Side-chain changes in a nanobody against SsrA-binding protein

The target was SsrA-binding protein: MSKKSKKPENQICANKKARHEYFIEETFEAGLSLQGWEVKAIRAGKMTITEAYIIFRNNEAFLFGAHIQPLLSSSTHVSPDSIRTRKLLLNRREIEKLFGAVNQKGYACVPLSCYWKNSLVKCQIGLALGKKQHDKRKTLKDRDWERDKQRGFKKDLD

The starting nanobody, numbered sequentially rather than by an antibody scheme, was: EVQLVESGGGVVQPGGSLRLSCAASGFIGGNYPLSWVRQAPGKGPEWVSYIIQNPGPTRYADSVKGRFTISRDNSKNTLYLQMNSLRPEDTALYYCAKPFDMSDLENVDLSSQGTLVTVSS

Here is the predicted structure of the unmutated complex.
């Protein structure tokens, strides 16, 4: 047993925006492949995921758009990239399930939180469906887009 | 074998509107971002907007929020950018891309050649 003392303070960041915008149907726990400077920055609380998504490439899953702010003391790092795309560590069945849900069934796949578990960073990710909120910024823009976007294709994206 | 071809650029006065289109040839299915990127003269590439699924989540650079709208039509394999309230600082070469890393827009998985948008009187 390593450490259980970080609970509830073992949370690194949360994506409250996702829970507001989506209905979350199922969650998964993924590892996160990190560089050394990123681990140090995360220990200092320098990670945010509110603009991040999970994408898929070559049958692997990745955390796209997450921000980790480099520490000022990271003088030994050659070129820290704060928004690089980072590999998520999931088993193949999980990747296939997530990819199928996103590609064929209209789901989004979003990060919900990141936290420490056994001295490793873990990411809770969720299969999400957009909530129909009064946030109708589909508004005037959406009404003007009727001729080129059509409702029919929105299901194909998923 | 998959290519992206954009169109719709041109010259427009400040305050005007343009709609860019980006047609994909070949299969572009799945759950990855497609984005519009612009590069003003003498500057590096700047992402403008991306969409992962439609009508799903979209994101915009702060400089274009409220003025630009991205959308995606899978039945036509086409990505769109509606640009309203254009400003001279929006003048740039605009291209569509399939990025992998938002911080490395020069090494995307796929990109179009680009279409020039000039906003000037």
């Amino acid at each position: 047993m390593s450490k259980k003392s970080k609970k509830p303070e073992n949370q690194i960041c949360a994506n409250k925006k996702a829970r507001h915008e989506y209905f979350i149907e199922e969650t998964f726990e993924a590892g996160l492949s990190l560089q050394g400077w990123e681990v140090k920055a995360i220990r200092a609380g320098k990670m945010t995921i509110t603009e991040a998504y999970i994408i898929f490439r070559n049958n692997e899953a990745f955390l796209f758009g997450a921000h980790i702010q480099p520490l000022l003391s990271s003088s030994t790092h050659v070129s820290p990239d704060s928004i690089r795309t980072r590999k998520l560590l999931l088993n193949r069945r999980e990747i296939e399930k997530l990819f199928g849900a996103v590609n064929q069934k209209g789901y989004a796949c979003v990060p919900l939180s990141c936290y420490w578990k056994n001295s490793l960073v873990k990411c809770q990710i969720g299969l999400a469906l957009g909530k129909k909120q009064h946030d109708k910024r589909k508004t005037l823009k959406d009404r003007d887009w009727e001729r080129d976007k059509q409702r029919g294709f929105k299901k194909d994206l998923d | 074998e998959v290519q992206l071809v954009e169109s719709g650029g041109g010259v427009v006065q400040p305050g005007g509107s343009l709609r860019l289109s980006c047609a994909a040839s070949g299969f572009i299915g799945g759950n990855y971002p497609l984005s519009w990127v612009r590069q003003a003269p003498g500057k590096g590439p700047e992402w403008v907007s991306y969409i992962i699924q439609n009508p799903g989540p979209t994101r915009y650079a702060d400089s274009v929020k409220g003025r630009f709208t991205i959308s995606r039509d899978n039945s036509k394999n086409t990505l769109y950018l509606q640009m309203n309230s254009l400003r001279p600082e929006d003048t740039a070469l605009y291209y569509c891309a399939k990025p992998f890393d938002m911080s490395d827009l020069e090494n995307v998985d796929l990109s179009s050649q680009g279409t020039l948008v000039t906003v000037s009187s």

All structures and effects on binding were computed predictions, not measurements.

The first design combined G29P, Y50W and T58V. Binder G29 had grazed target N103, Y50 had rested against target F64, and T58 had no steady partner. With these changes in place, predicted binding was much stronger than for the starting nanobody. The binder shifted, W50 stayed on target F64, P29 brushed target N103 and D156, and V58 just reached target E51. Binder S103 also settled against target D81 and R84. The larger indole may have covered the aromatic surface better, and proline may have stiffened its loop, but no single change could be credited. This design became the template, the best so far and the base for further changes.

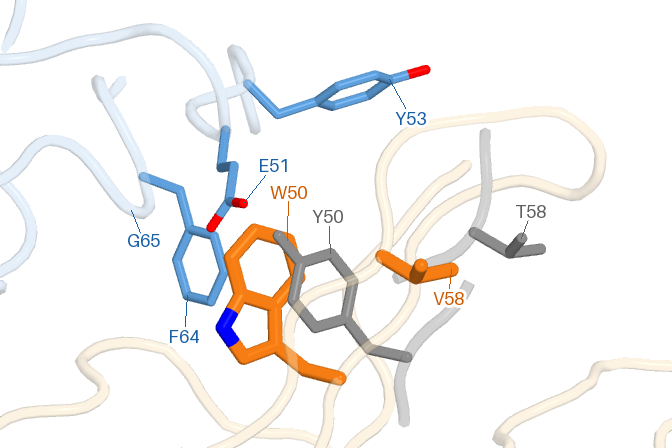
Y50W and T58V, with old side chains in gray, new ones in orange, and target E51, Y53, F64 and G65 in blue. Dashes in these pictures mark polar contacts in a single prediction; only those that persist from model to model count as bonds in the text.

The second design introduced P33V, M102P and N107E. Binder P33 had lain against target I55 and F64, M102 had also met F64, and N107 had no lasting contact. In this variant, predicted recognition of the target was far poorer than in the template. No reliable bound arrangement emerged, so new contacts could not be read. Altering two neighbors of the same target ring may have spoiled the fit in this background, although the added charge could also have mattered.

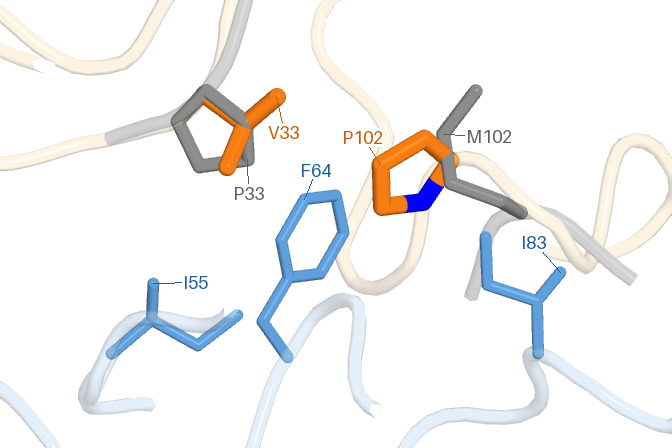
M102P and P33V overlaid on the template's pose, beside target I55, F64 and I83.

The third design carried G30K, G56R and F100H. Binder G30 had made a backbone hydrogen bond to target N103, and G56 had skimmed target Y22. F100 had nestled among target I55, R57, F62 and T85, with a backbone hydrogen bond to T85. Following these changes, the modelled complex showed severely impaired binding. Its geometry was uncertain. Histidine probably suited the largely nonpolar pocket less well than phenylalanine, and long, charged side chains may not have fitted where the glycines had been.

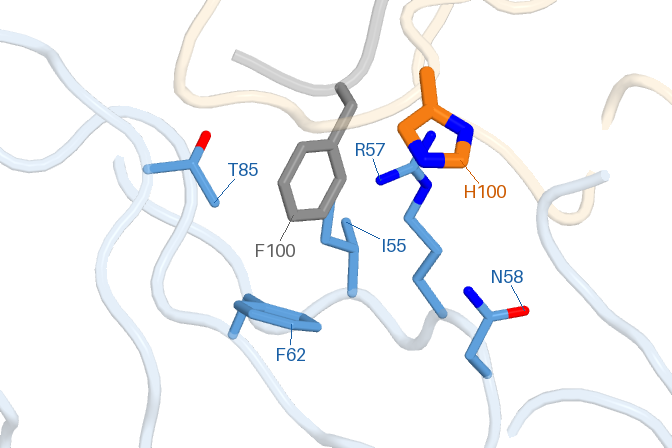
F100H overlaid on the template's pose, among target I55, R57, F62 and T85.

The fourth design paired N31M with M102P. Binder N31 had touched target V102, and M102 had touched target F64. With this pair, the predicted association deteriorated sharply. In a shifted pose, M31 met target F99 and N103, and P102 met target F64 and I83. Binder R59 gained a hydrogen bond to the backbone of target G65, while S103 lost its contact with target R84. These contacts did not explain so large a decline.

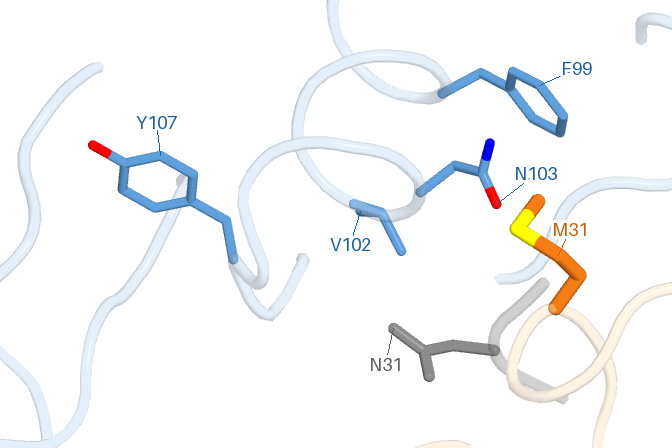
N31M beside target F99, V102, N103 and Y107.

The fifth design made the changes R59Y, F100S and D101T. Binder R59 had formed a salt bridge with target E51, and F100 had filled the pocket by target I55 and F62. D101 had lain against target R84 and T85, hydrogen bonding to the latter's backbone. Under these changes, computed binding was far worse than the template's. No dependable pose was found. Losing a charge pair and a large aromatic contact together was a plausible cause, though their costs could not be separated from that of D101T.

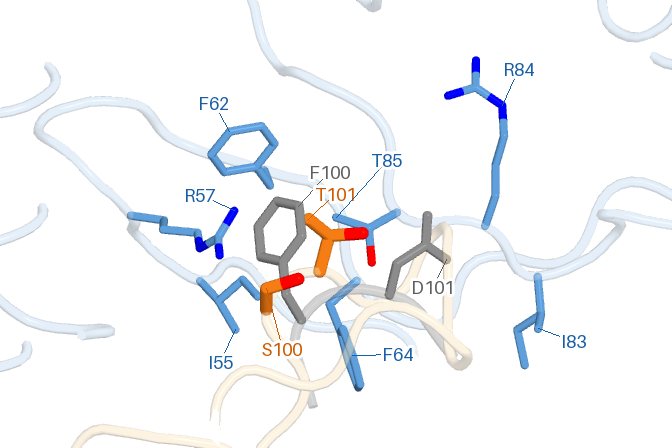
F100S and D101T overlaid on the template's pose, near target I55, R57, F62, R84 and T85.

The sixth design joined N31M and P33V. Binder N31 had contacted target V102, and P33 had contacted target I55 and F64. For this variant, predicted affinity decreased greatly relative to the template. The binder could not be placed with confidence. Removing the proline may have loosened the loop without enough compensation elsewhere.

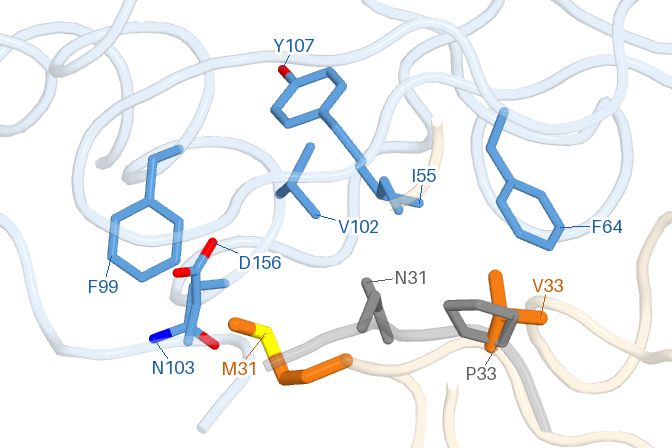
N31M and P33V overlaid on the template's pose, near target I55, F64, F99 and V102.

The seventh design combined N54G and M102P. Binder N54 had no steady partner, whereas M102 had leaned on target F64. With both in place, binding was predicted to be much weaker than for the template. There was no trustworthy pose from which to read a cause. Adding flexibility to one loop while constraining another may have mismatched their shapes.

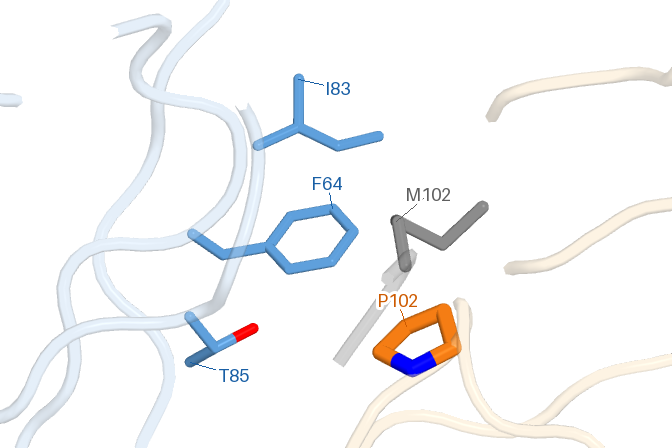
M102P beside target F64, I83 and T85.

The eighth design brought together N31M, P33V and M102P. In the template, N31 had touched target V102, P33 had touched target I55 and F64, and M102 had shared F64. In this variant, predicted recognition improved over the template. The binder moved, and M31 lay against target F56, F99 and V102, forming a backbone-to-backbone hydrogen bond with F56. V33 met target Y53 and F64, P102 met target F64 and I83, and binder P99 also reached F64. Binder S103 no longer pressed against target D81 and R84.

The fourth and sixth designs had each lacked just one of these changes and had fared far worse. P33V and M102P therefore each helped when the other two changes were present, probably because the loops had to adjust together to support the new pose. The triple variant became the template.

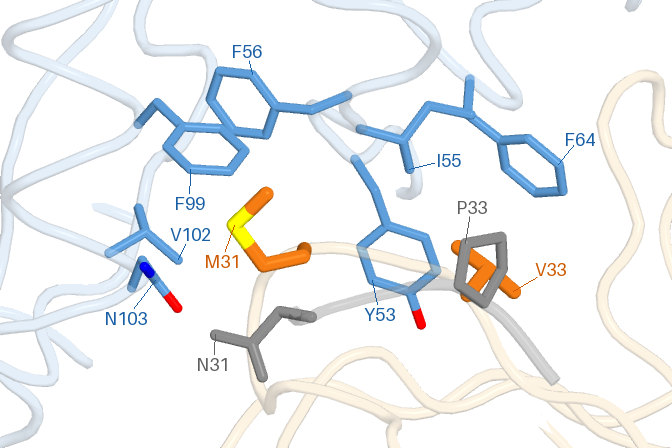
N31M and P33V beside target Y53, F56, F64, F99 and V102.

The ninth design introduced Q53Y and S103T. Binder Q53 had rested on target A108, and S103 had hydrogen bonded to target D81. Following these changes, the complex showed greatly impaired predicted binding. The new tyrosine touched target Y53, V102 and A108 and hydrogen bonded to the backbones of target I54 and C109. T103 kept the bond to target D81 and touched target I83. However, the pose shifted, M31 lost its bond to target F56 and its contact with target V102, and P99 left target F64. The bulky ring may have gained its contacts by displacing more valuable ones.

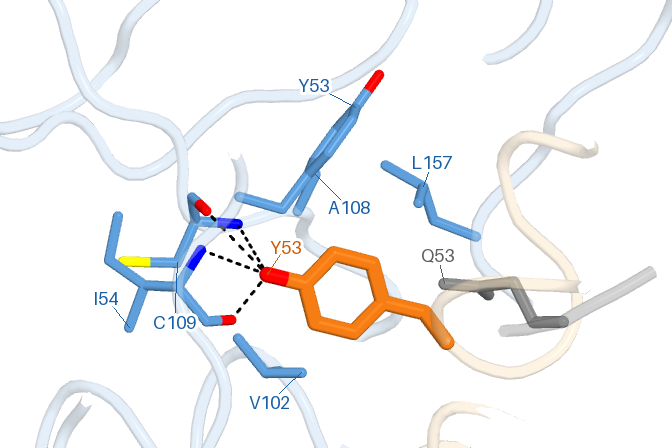
Q53Y, with the template overlaid on the new pose, near target Y53, I54, V102, A108 and C109.

The tenth design carried Q53N and N54G. Binder Q53 had touched target A108, while N54 had no regular contact. With these changes, the predicted association improved. Neither new residue held a steady contact, but the pose shifted and their neighbors gained some. Binder P55 met target Y22, G56 made a backbone hydrogen bond to that tyrosine, and P57 reached target E51. A shorter side chain and a flexible glycine may together have let the loop settle closer. This design became the template.

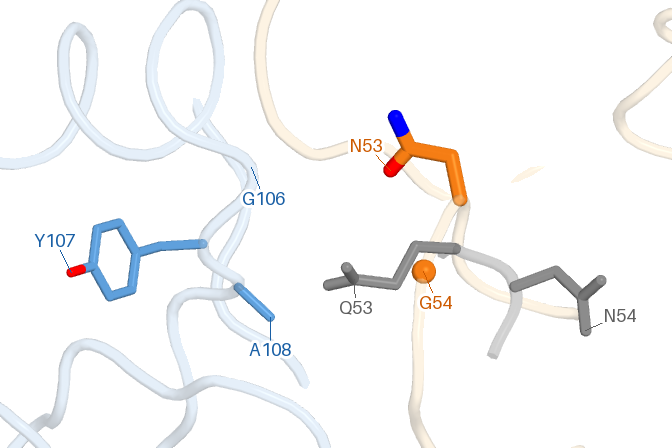
Q53N and N54G near target G106, Y107 and A108.

The eleventh design made the changes P29V, M31N and P102L. Binder P29 had lain on target F99, and P102 on target F64 and I83. M31 had contacted target F56, V102, A108 and C109, keeping its backbone bond to F56. Under these changes, computed binding was much worse. No convincing pose remained. Polar asparagine probably suited the hydrophobic patch less well than methionine, and removing two prolines may have relaxed the loops.

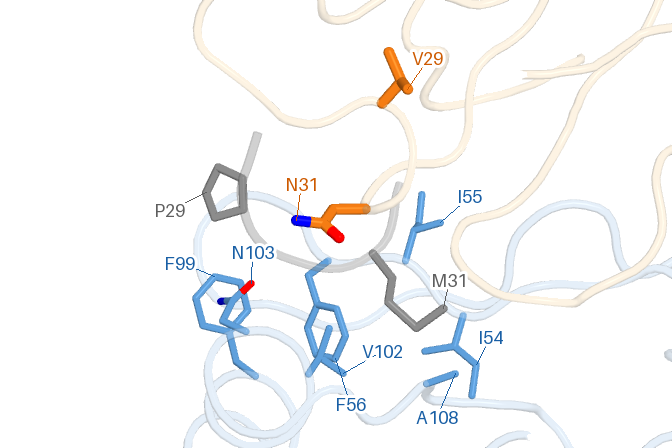
M31N and P29V overlaid on the template's pose, near target F56, F99, V102 and A108.

The twelfth design paired P57G with P102N. Binder P57 had lain against target E51 and Y53, with a backbone hydrogen bond to Y53, and P102 had covered target F64 and I83. For this variant, expected affinity fell far below the template's. The bound arrangement was unresolved. Each change removed a rigid, nonpolar ring, which probably cost both packing and loop shape.

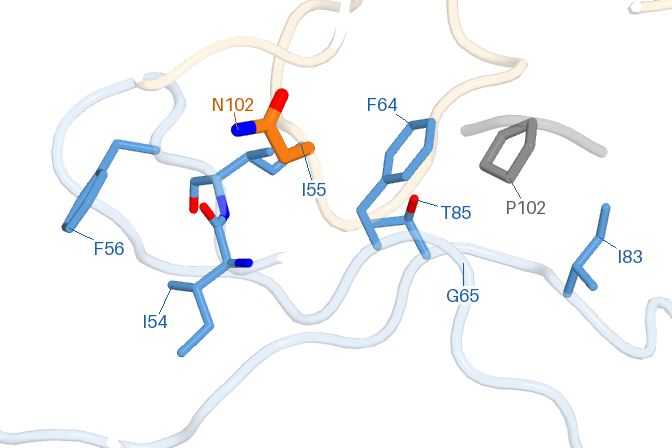
P102N overlaid on the template's pose, near target F64, G65, I83 and T85.

The thirteenth design combined M31I and P55N. Binder M31 had occupied the patch of target F56, V102, A108 and C109, and P55 had touched target Y22 and A108. With these changes in place, modelled binding was much weaker than for the template. No reliable contacts could be assigned. Isoleucine is hydrophobic but branches near the backbone, so it may not have reached as methionine did; the lost proline could equally have been responsible.

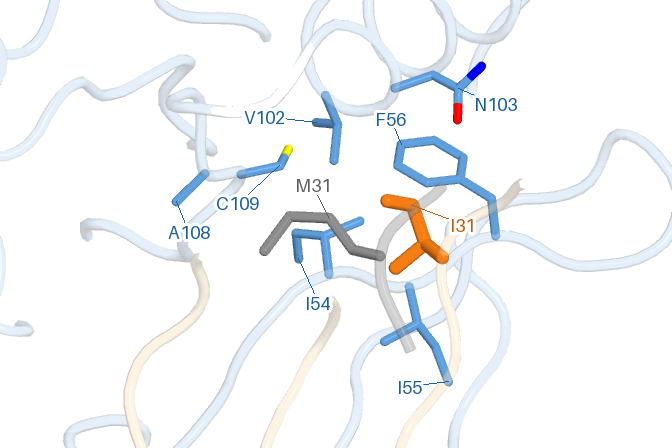
M31I beside target F56, V102, A108 and C109.

The fourteenth design introduced F100N and S103D. Binder F100 had sat among target I55, R57, F62 and T85, and S103 against target D81 and R84. In this variant, predicted recognition was far poorer than in the template. The binder's placement was uncertain. Asparagine probably left the pocket underfilled, and the new aspartate may have been repelled by target D81.

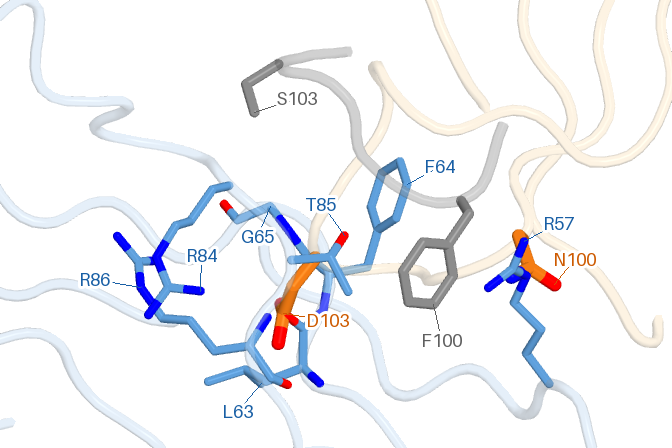
F100N and S103D overlaid on the template's pose, near target R57, F64, R84 and T85.

The fifteenth design carried M31D, Y32F and D101F. Binder M31 had lain against target F56, V102, A108 and C109, Y32 had grazed target I55, and D101 had contacted target R84 and bonded to the T85 backbone. Following these changes, the modelled complex showed severely impaired binding. No credible pose emerged. Likely costs were a charge placed in a hydrophobic patch and the loss of a hydrogen-bonding carboxylate beside a target arginine.

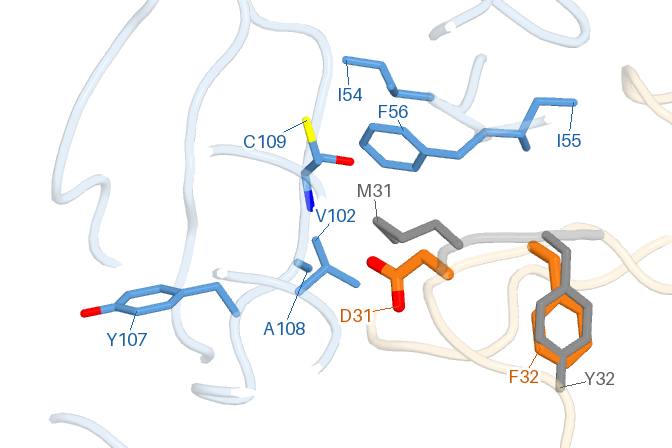
M31D and Y32F overlaid on the template's pose, near target I55, F56, V102, A108 and C109.

The best design overall was the tenth, which carried G29P, N31M, P33V, Y50W, Q53N, N54G, T58V and M102P. Its interface was modelled with confidence, and its predicted binding was far better than that of the starting nanobody.

Its sequence was: EVQLVESGGGVVQPGGSLRLSCAASGFIPGMYVLSWVRQAPGKGPEWVSWIINGPGPVRYADSVKGRFTISRDNSKNTLYLQMNSLRPEDTALYYCAKPFDPSDLENVDLSSQGTLVTVSS

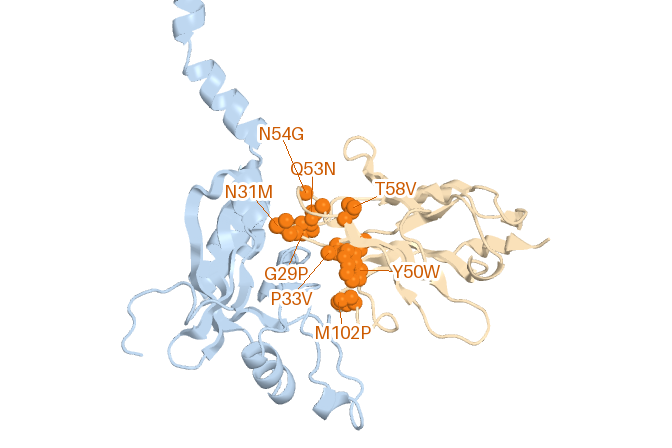
The final complex, with the target in pale blue, the binder in pale orange, and side chains that differ from the start as orange spheres.

The predictions favored a binder that covered the target's exposed strands with nonpolar side chains. Flexible M31 lay against target F56, V102, A108 and C109, and aromatic F100 filled the pocket of target I55, R57, F62 and T85. Binder W50 and the compact V33, P99 and P102 surrounded target F64, while P55, G56 and P57 fitted closely along target Y22, E51 and Y53. Polar contacts completed the interface, with salt bridges from binder R59 to target E51 and from binder D109 to target R57, and a hydrogen bond from binder D101 to the backbone of target T85.

The predictions disfavored designs with polar replacements for binder F100, polar or branched replacements for M31, a bulky ring at position 53, or loss of the final design's contacting prolines, although each was tested only alongside other changes. They favored methionine at 31, valine at 33 and proline at 102 as a set, and every design with only part of that set fared far worse than its template.